Nanobody design against a Chloroflexota DUF1952 domain-containing protein

The target is a DUF1952 domain-containing protein from Chloroflexota, or possibly one domain of it, with this sequence: MFERIVRGIPLWLFREYIEQIGAEGKDDGWLHGEGWRARLTQIEDFEIGSLRVGQVRLEFEGEADSVAGAMAALEPKLMRGGG

The starting nanobody, numbered sequentially along its chain, is: QVQLVESGGGLVQAGGSLRLSCAASGATSSLLIMTWFRQAPGKEREFVAAVILSSGRTTYLPSVKGRFTISRDNAKNTVYLQMSSLKPEDTAVYYCGGLDPIPTKNNPNPAYWGQGTQVTVSS

Folding the sequences together gives this model.
Amino acid sequence: MFERIVRGIPLWLFREYIEQIGAEGKDDGWLHGEGWRARLTQIEDFEIGSLRVGQVRLEFEGEADSVAGAMAALEPKLMRGGG
Amino acid sequence: QVQLVESGGGLVQAGGSLRLSCAASGATSSLLIMTWFRQAPGKEREFVAAVILSSGRTTYLPSVKGRFTISRDNAKNTVYLQMSSLKPEDTAVYYCGGLDPIPTKNNPNPAYWGQGTQVTVSS
Repeated sequence: MFERIVRGIPLWLFREYIEQIGAEGKDDGWLHGEGWRARLTQIEDFEIGSLRVGQVRLEFEGEADSVAGAMAALEPKLMRGGG
Repeated sequence: QVQLVESGGGLVQAGGSLRLSCAASGATSSLLIMTWFRQAPGKEREFVAAVILSSGRTTYLPSVKGRFTISRDNAKNTVYLQMSSLKPEDTAVYYCGGLDPIPTKNNPNPAYWGQGTQVTVSS
């Protein structure tokens, strides 16, 4: 199990990114790729001053190499924007 | 691994202006929000301003709104705090902070901090 908190990406878009790297949704609440599965959970917003930023918990399960590959493919999509 | 370095602090008379800079280096593509906090002697660190780096949206402590402006220069990985109409109560060490878009913990505080820069406003 590998877990991350991702800020600033709405759940619907995050789901699209995971599908773009090869996953399909199943009726078990997971997105399934080859050798791995991912689950997204909307959690409490991050707040600073008057700003609110959405947070989504990302959970990966599966074969270690497959999960690492999926995360490597996903990470650039999650890091777009600042800096 | 992000390093933040503040500069631009100093001594200024009430009613004056200063511009603080916060230069970011290292893995700066992993910064979501950059912030300014301040801490006066004997007081807790206080939020001052923040900017979302991707959108430019900002927020301010109510007592500085209209007097302070946070801005960014993405090409230089630098955030500024333009301070005007300064008051003696603005005297503090000003800290730059940075928030990670993919933190390893659900931590509400900035993951990265600079060393701080002193601002002293005399009457």

All structures and binding outcomes here come from computational prediction, and none has been measured experimentally.

The first design carries L99I in CDR3 and is expected to be a much stronger binder than the starting nanobody. Leucine and isoleucine both rest against the target's Phe46, so the contacts alone do not explain the gain. Isoleucine branches closer to the backbone, which may steady the loop or fit the aromatic ring better. This design becomes the parent.

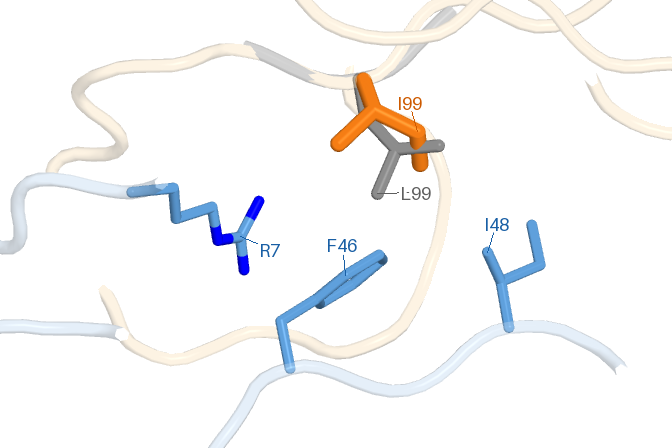
L99I beside target Arg7, Phe46 and Ile48, with the old side chain in gray, the new one in orange and target residues in blue. Only one of the repeated predictions is pictured each time, with dashes for its possible hydrogen bonds; the text counts only contacts that most of the models share.

S29F, in CDR1, leaves predicted affinity about the same. Ser29 only grazes the target's Met79, whereas phenylalanine lies against it. However, the parent's backbone hydrogen bond between binder Pro103 and target Ile5 disappears, perhaps offsetting the added hydrophobic contact. The parent is kept.

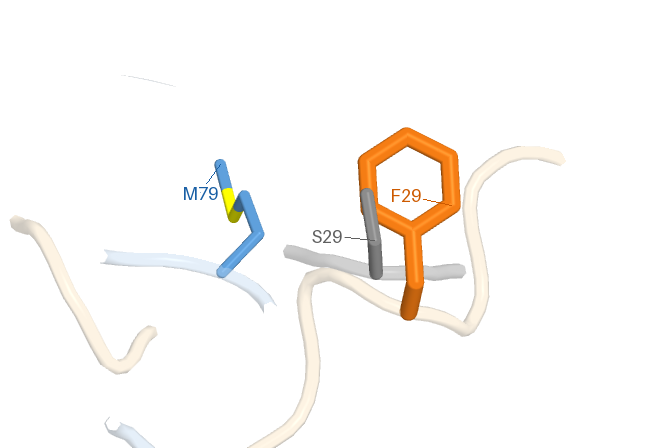
S29F with target Met79.

Combining I33V in CDR1 with the reversion I99L is predicted to impair binding severely. In the parent, both isoleucines touch the target's Phe46, but this design has no reliable binding pose. The starting nanobody did dock with Leu99, which suggests that shortening residue 33 adds harm beyond undoing the earlier gain. Neither mutation is retained.

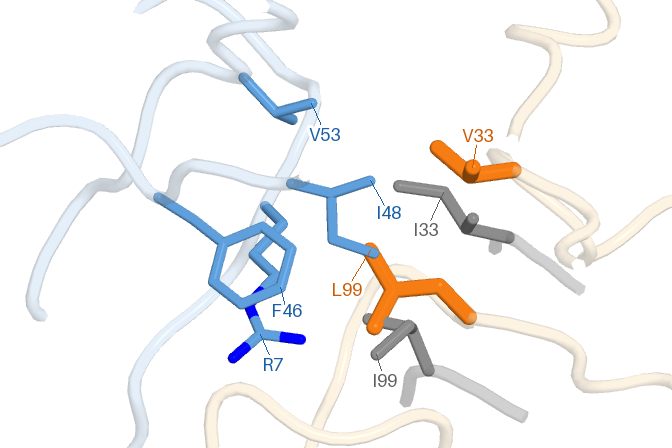
I33V/I99L with target Arg7, Phe46, Ile48 and Val53.

For N106R in CDR3, the predicted effect is strongly negative. Asn106 hydrogen-bonds to the target's Gln55. Arginine gives this up for a salt bridge with target Glu3 and contact with Ile5, while bringing its positive charge near the target's Arg57. Binder Thr35 also loses target Ile48, and binder Pro103 loses its backbone bond to Ile5. The salt bridge apparently cannot pay for the repulsion and lost contacts, and Asn106 stays.

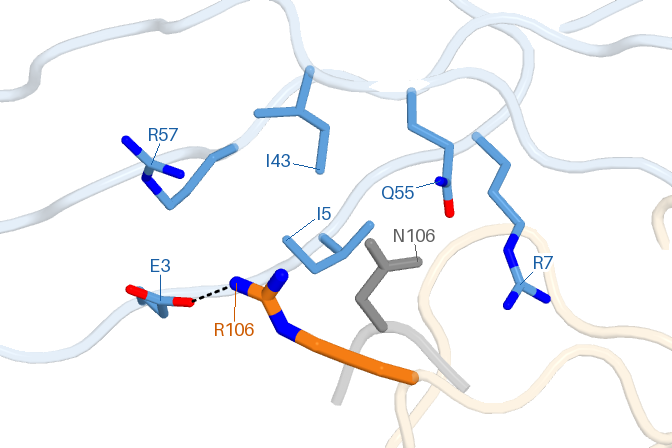
N106R among target Glu3, Ile5, Arg7, Ile43, Gln55 and Arg57.

With I52Y in CDR2, no real change in affinity is expected. Ile52 sits against the target's Leu51. Tyrosine instead reaches target Val53 and Gly83, hydrogen-bonding to the latter's backbone, and binder Phe37 gains contact with target Ile48. This looks like an even trade, and the parent stands.

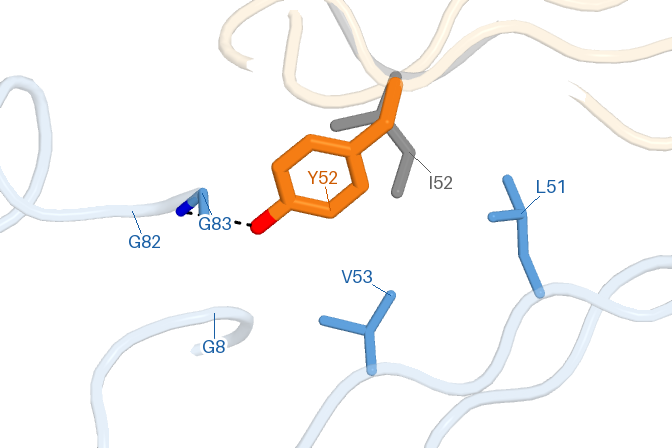
I52Y with target Gly8, Leu51, Val53, Gly82 and Gly83.

The CDR3 mutation P101L is predicted to be roughly neutral. Leucine preserves proline's backbone hydrogen bond with target Arg7 and adds contact with Met79 and Gly82. Neighboring Ile102 gains target Val6 but loses Met79, while the binder's Thr35 contact with Ile48 and Pro103 bond to Ile5 both go. The larger side chain seems only to redistribute contacts, so it is not adopted.

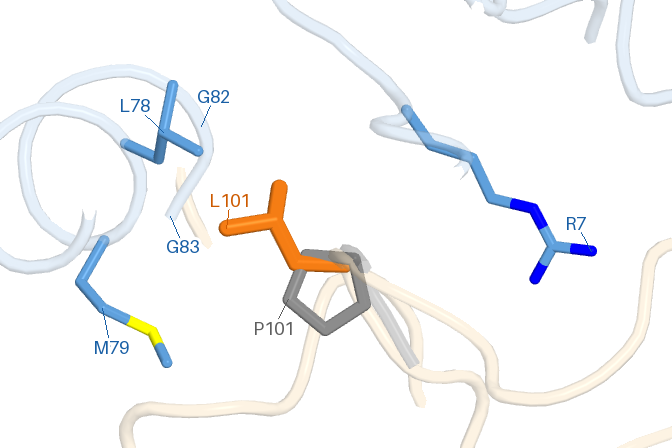
P101L with target Arg7, Leu78, Met79, Gly82 and Gly83.

S29R/P103V, spanning CDR1 and CDR3, is expected to enhance affinity. Ser29 was only brushing target Met79, and Arg29 finds no stable partner. Val103, like proline, touches target Ile5 and Arg7 and forms a backbone hydrogen bond with Ile5, while binder Ile102 gains target Val6. Valine favors an extended backbone and may suit pairing with this target strand, though this design alone cannot separate the mutations. Both pass into the new parent.

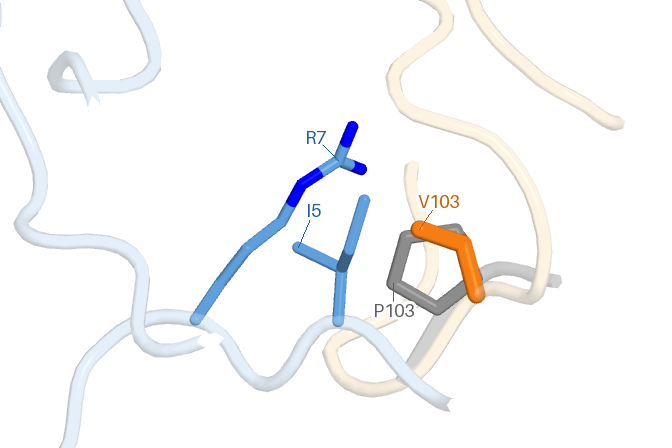
P103V with target Ile5 and Arg7.

The CDR1 pair L32I/I33Y is expected to give a far weaker binder. In the parent, Leu32 lies against target Arg7 and Ile33 against Phe46, but after the mutations no trustworthy pose emerges. Tyrosine may be too bulky beside Phe46, although either mutation could contribute. Both are discarded.

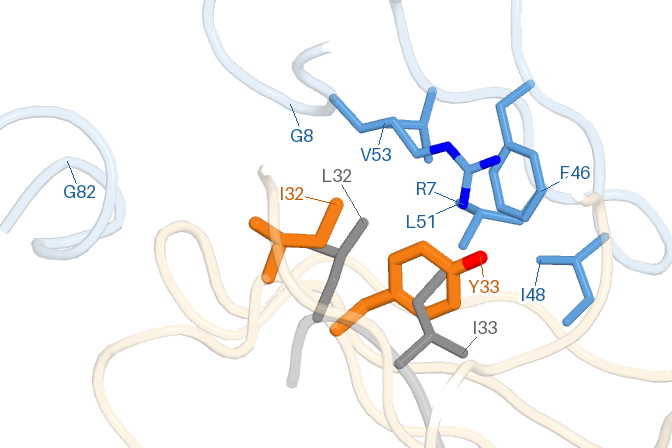
L32I/I33Y with target Arg7, Gly8, Phe46, Ile48, Leu51, Val53 and Gly82.

N106D makes little difference to predicted binding. Aspartate is nearly the same shape as asparagine, and it preserves both the hydrogen bond to target Gln55 and the contact with Ile5. A short polar side chain seems sufficient, with no evident benefit from negative charge. The parent keeps Asn106.

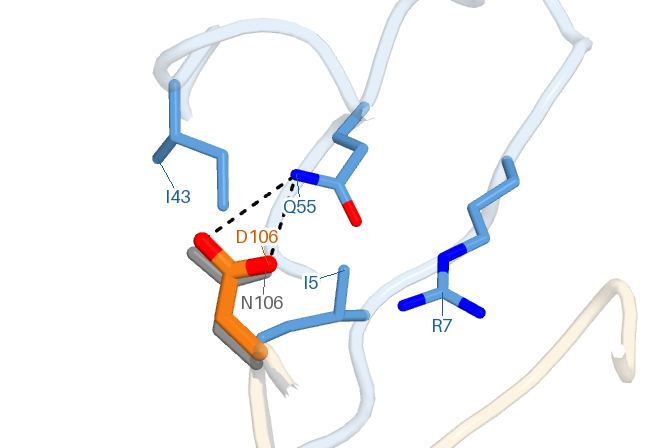
N106D with target Ile5, Arg7, Ile43 and Gln55.

V103L is predicted to impair binding. Leucine keeps valine's backbone bond to target Ile5 and its contact with Arg7, but no longer nestles against Ile5. Binder Asn106 loses both Ile5 and its hydrogen bond to Gln55, while binder Thr59 picks up target Gly49. The longer side chain probably unsettles this part of CDR3, and Val103 remains.

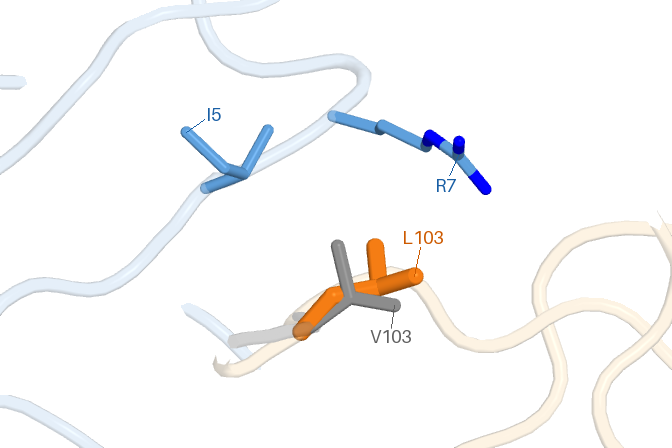
V103L with target Ile5 and Arg7.

In CDR2, S54A is expected to leave affinity essentially unchanged. Serine makes only glancing contact with the target's terminal Gly83, and alanine has no consistent contact. The hydroxyl appears to contribute little, and the parent is unchanged.

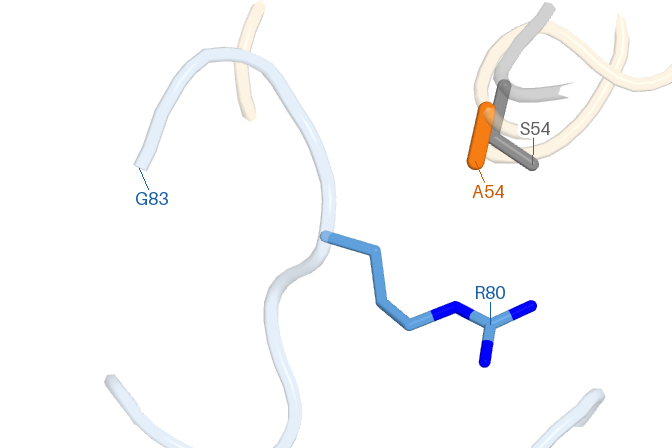
S54A with target Arg80 and Gly83.

The predicted effect of N106Y is negative. Tyrosine leans on target Gln55 but lacks asparagine's hydrogen bond to it and the contact with Ile5. As with arginine, a large side chain seems unable to place a polar group where Gln55 can use it. The mutation is dropped.

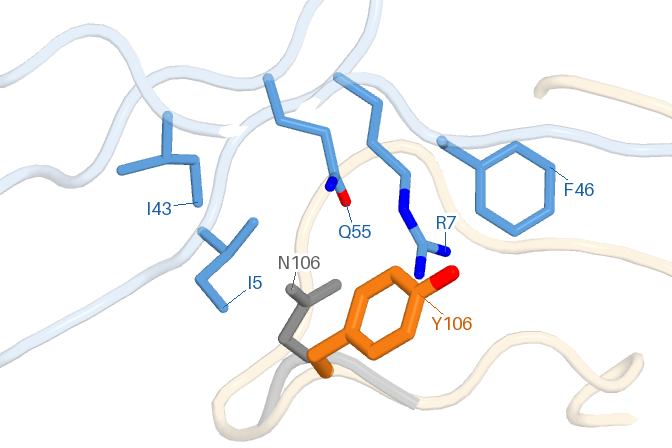
N106Y with target Ile5, Arg7, Ile43, Phe46 and Gln55.

D100W, in CDR3, is expected to reduce affinity. Both residues hydrogen-bond to target Arg7 through their own backbone, and tryptophan adds no contact, so the interface offers no direct explanation. The bulky ring may disturb the loop's conformation. Asp100 is retained.

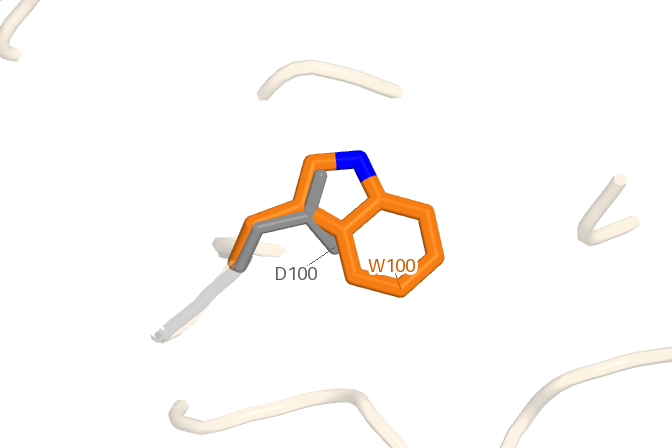
D100W, with no target residue near enough to be drawn.

The design with L32I/N106R is expected to be a weaker binder. Ile32 touches target Arg7 as leucine did, and binder Thr59 gains target Gly49. Arg106 keeps the Ile5 contact but loses the Gln55 hydrogen bond and again approaches the target's positively charged Arg57. Since N106R was unfavorable alone in an earlier parent, it is the likelier cause. Neither mutation is kept, but the survival of a pose with Ile32 hints that Tyr33 was the main problem in L32I/I33Y.

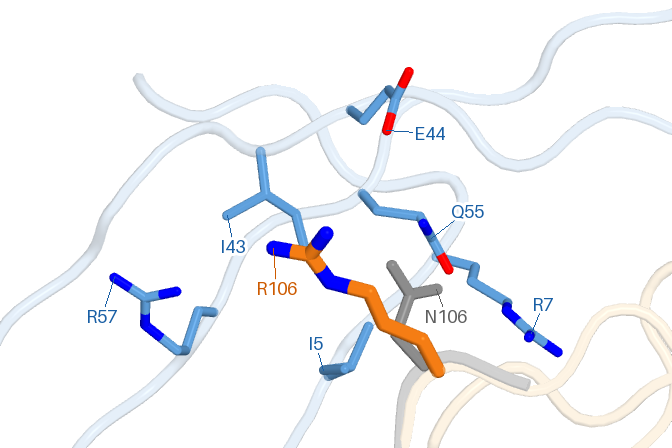
N106R with target Ile5, Arg7, Ile43, Glu44, Gln55 and Arg57.

I33D/S54I is predicted to reduce affinity sharply. Asp33 loses isoleucine's contact with target Phe46 and only skims Val53, while Ile54 meets Gly82 where serine grazed Gly83. The nanobody shifts on the target, breaking the contacts of binder Leu32 with Arg7, Thr35 with Ile48 and Thr59 with Ser50. A charge on a hydrophobic patch is a plausible cause, although S54I is not tested alone. The parent stays.

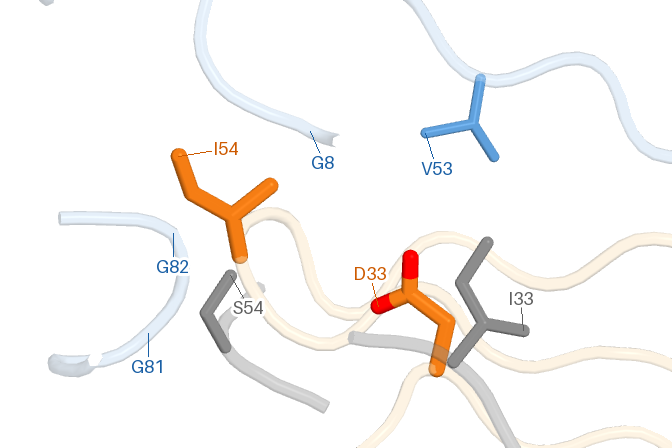
I33D/S54I with target Gly8, Val53, Gly81 and Gly82, the old binder superposed on the new pose.

For R57I/I102L, in CDR2 and CDR3, the predicted effect is negative. The binder's Arg57 lies along target Leu51, which the shorter isoleucine hardly reaches. Leu102 keeps target Arg4 and Met79 but exchanges Val6 and Leu78 for Met71 and Glu75, and binder Phe37 gains target Ile48. Either the looser cover of Leu51 or the altered fit between target strand and helix could be responsible. Both mutations are set aside.

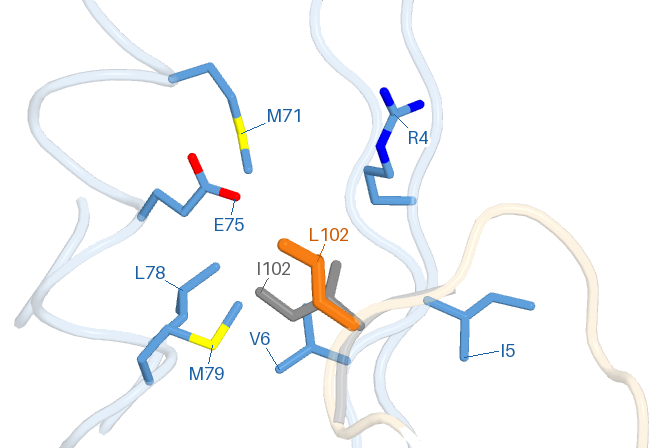
I102L with target Arg4, Ile5, Val6, Met71, Glu75, Leu78 and Met79.

Reverting with R29S has no appreciable effect on predicted affinity. Neither residue holds a lasting contact with the target here. Because this design retains Val103, it points to P103V as the source of the gain from S29R/P103V. The parent continues with Arg29.

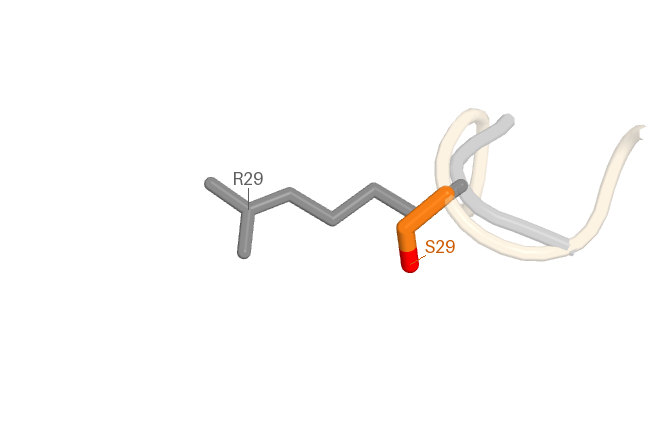
R29S, with no target residue close enough to show.

D100T is expected to bind about as well as the parent. Threonine keeps the backbone hydrogen bond to target Arg7, so aspartate's charge appears dispensable. Together with D100W, this suggests that the position accepts small polar residues more readily than a large aromatic one. The mutation is not carried forward.

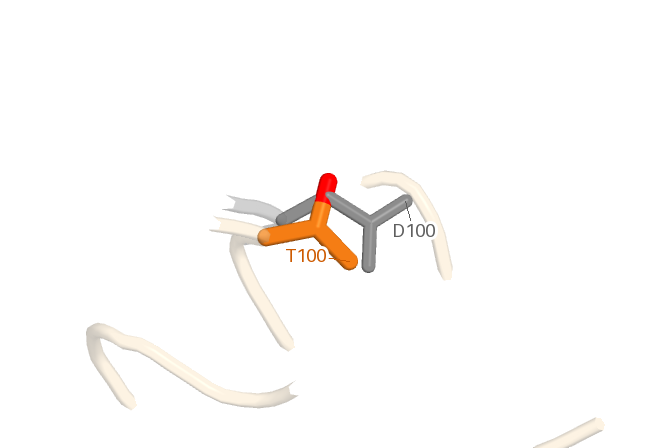
D100T, with no target residue within drawing range.

T59N/V103K, in CDR2 and CDR3, is predicted to impair binding greatly. In the parent, Thr59 hydrogen-bonds to the side chain and backbone of target Ser50 and touches Leu51, while Val103 pairs with Ile5 and contacts Arg7. The mutant cannot be placed on the target with confidence. Asparagine may miss threonine's bonding geometry, and lysine may be repelled by Arg7, but the effects cannot be separated. The parent is kept.

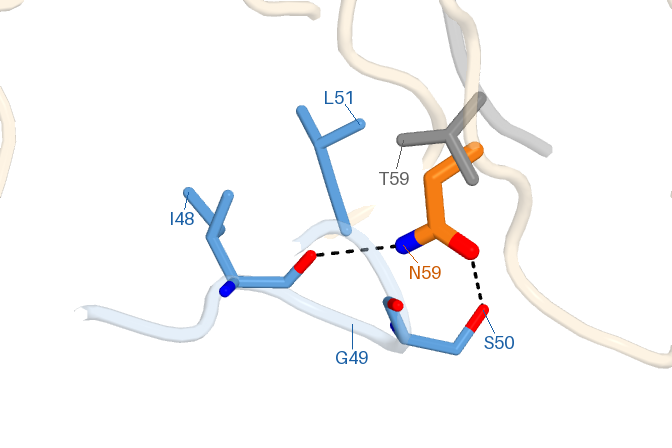
T59N with target Ile48, Gly49, Ser50 and Leu51.

The best design overall carries S29R/L99I/P103V and is expected to be a much stronger binder than the starting nanobody, with a confidently modelled interface. Its sequence is: QVQLVESGGGLVQAGGSLRLSCAASGATRSLLIMTWFRQAPGKEREFVAAVILSSGRTTYLPSVKGRFTISRDNAKNTVYLQMSSLKPEDTAVYYCGGIDPIVTKNNPNPAYWGQGTQVTVSS

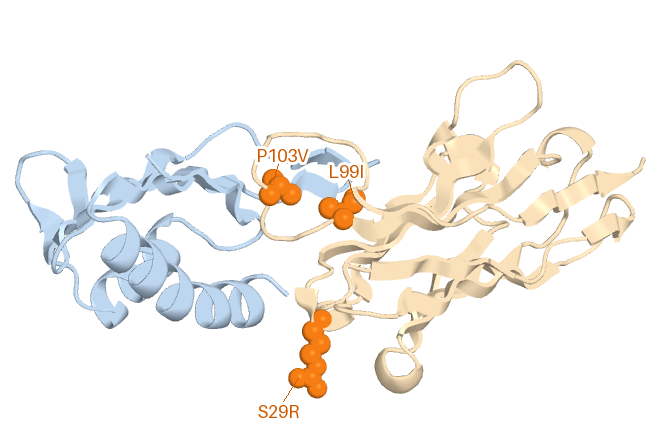
The final complex, with the target in pale blue, the binder in pale orange and side chains that differ from the start as orange spheres.

Against this target, the predictions favor closely fitted aliphatic side chains around Phe46, with isoleucine at binder positions 33 and 99. Every design that replaces Ile33 fares much worse, though each carries a second mutation. Beside this patch, binder Thr35, Phe47 and Ala50 cover target Ile48, binder Ile52 and Arg57 cover Leu51, and binder Thr59 hydrogen-bonds to Ser50.

The predictions also favor a CDR3 whose backbone bonds to the target strand at Ile5 and Arg7. Valine is the preferred residue among those tried at binder position 103, and Ile102 is worth keeping for its reach to target Val6, Leu78 and Met79. Position 106 suits a short polar residue, asparagine or aspartate, that can bond to target Gln55, and position 100 accepts aspartate or threonine.

The changes to avoid, by these predictions, are large side chains at binder positions 100 and 106, leucine at 99 or 103, and probably positive charge near the target's Arg57. The mutations tried singly at binder positions 29, 52, 54 and 101 bring no predicted gain, even when they add contacts.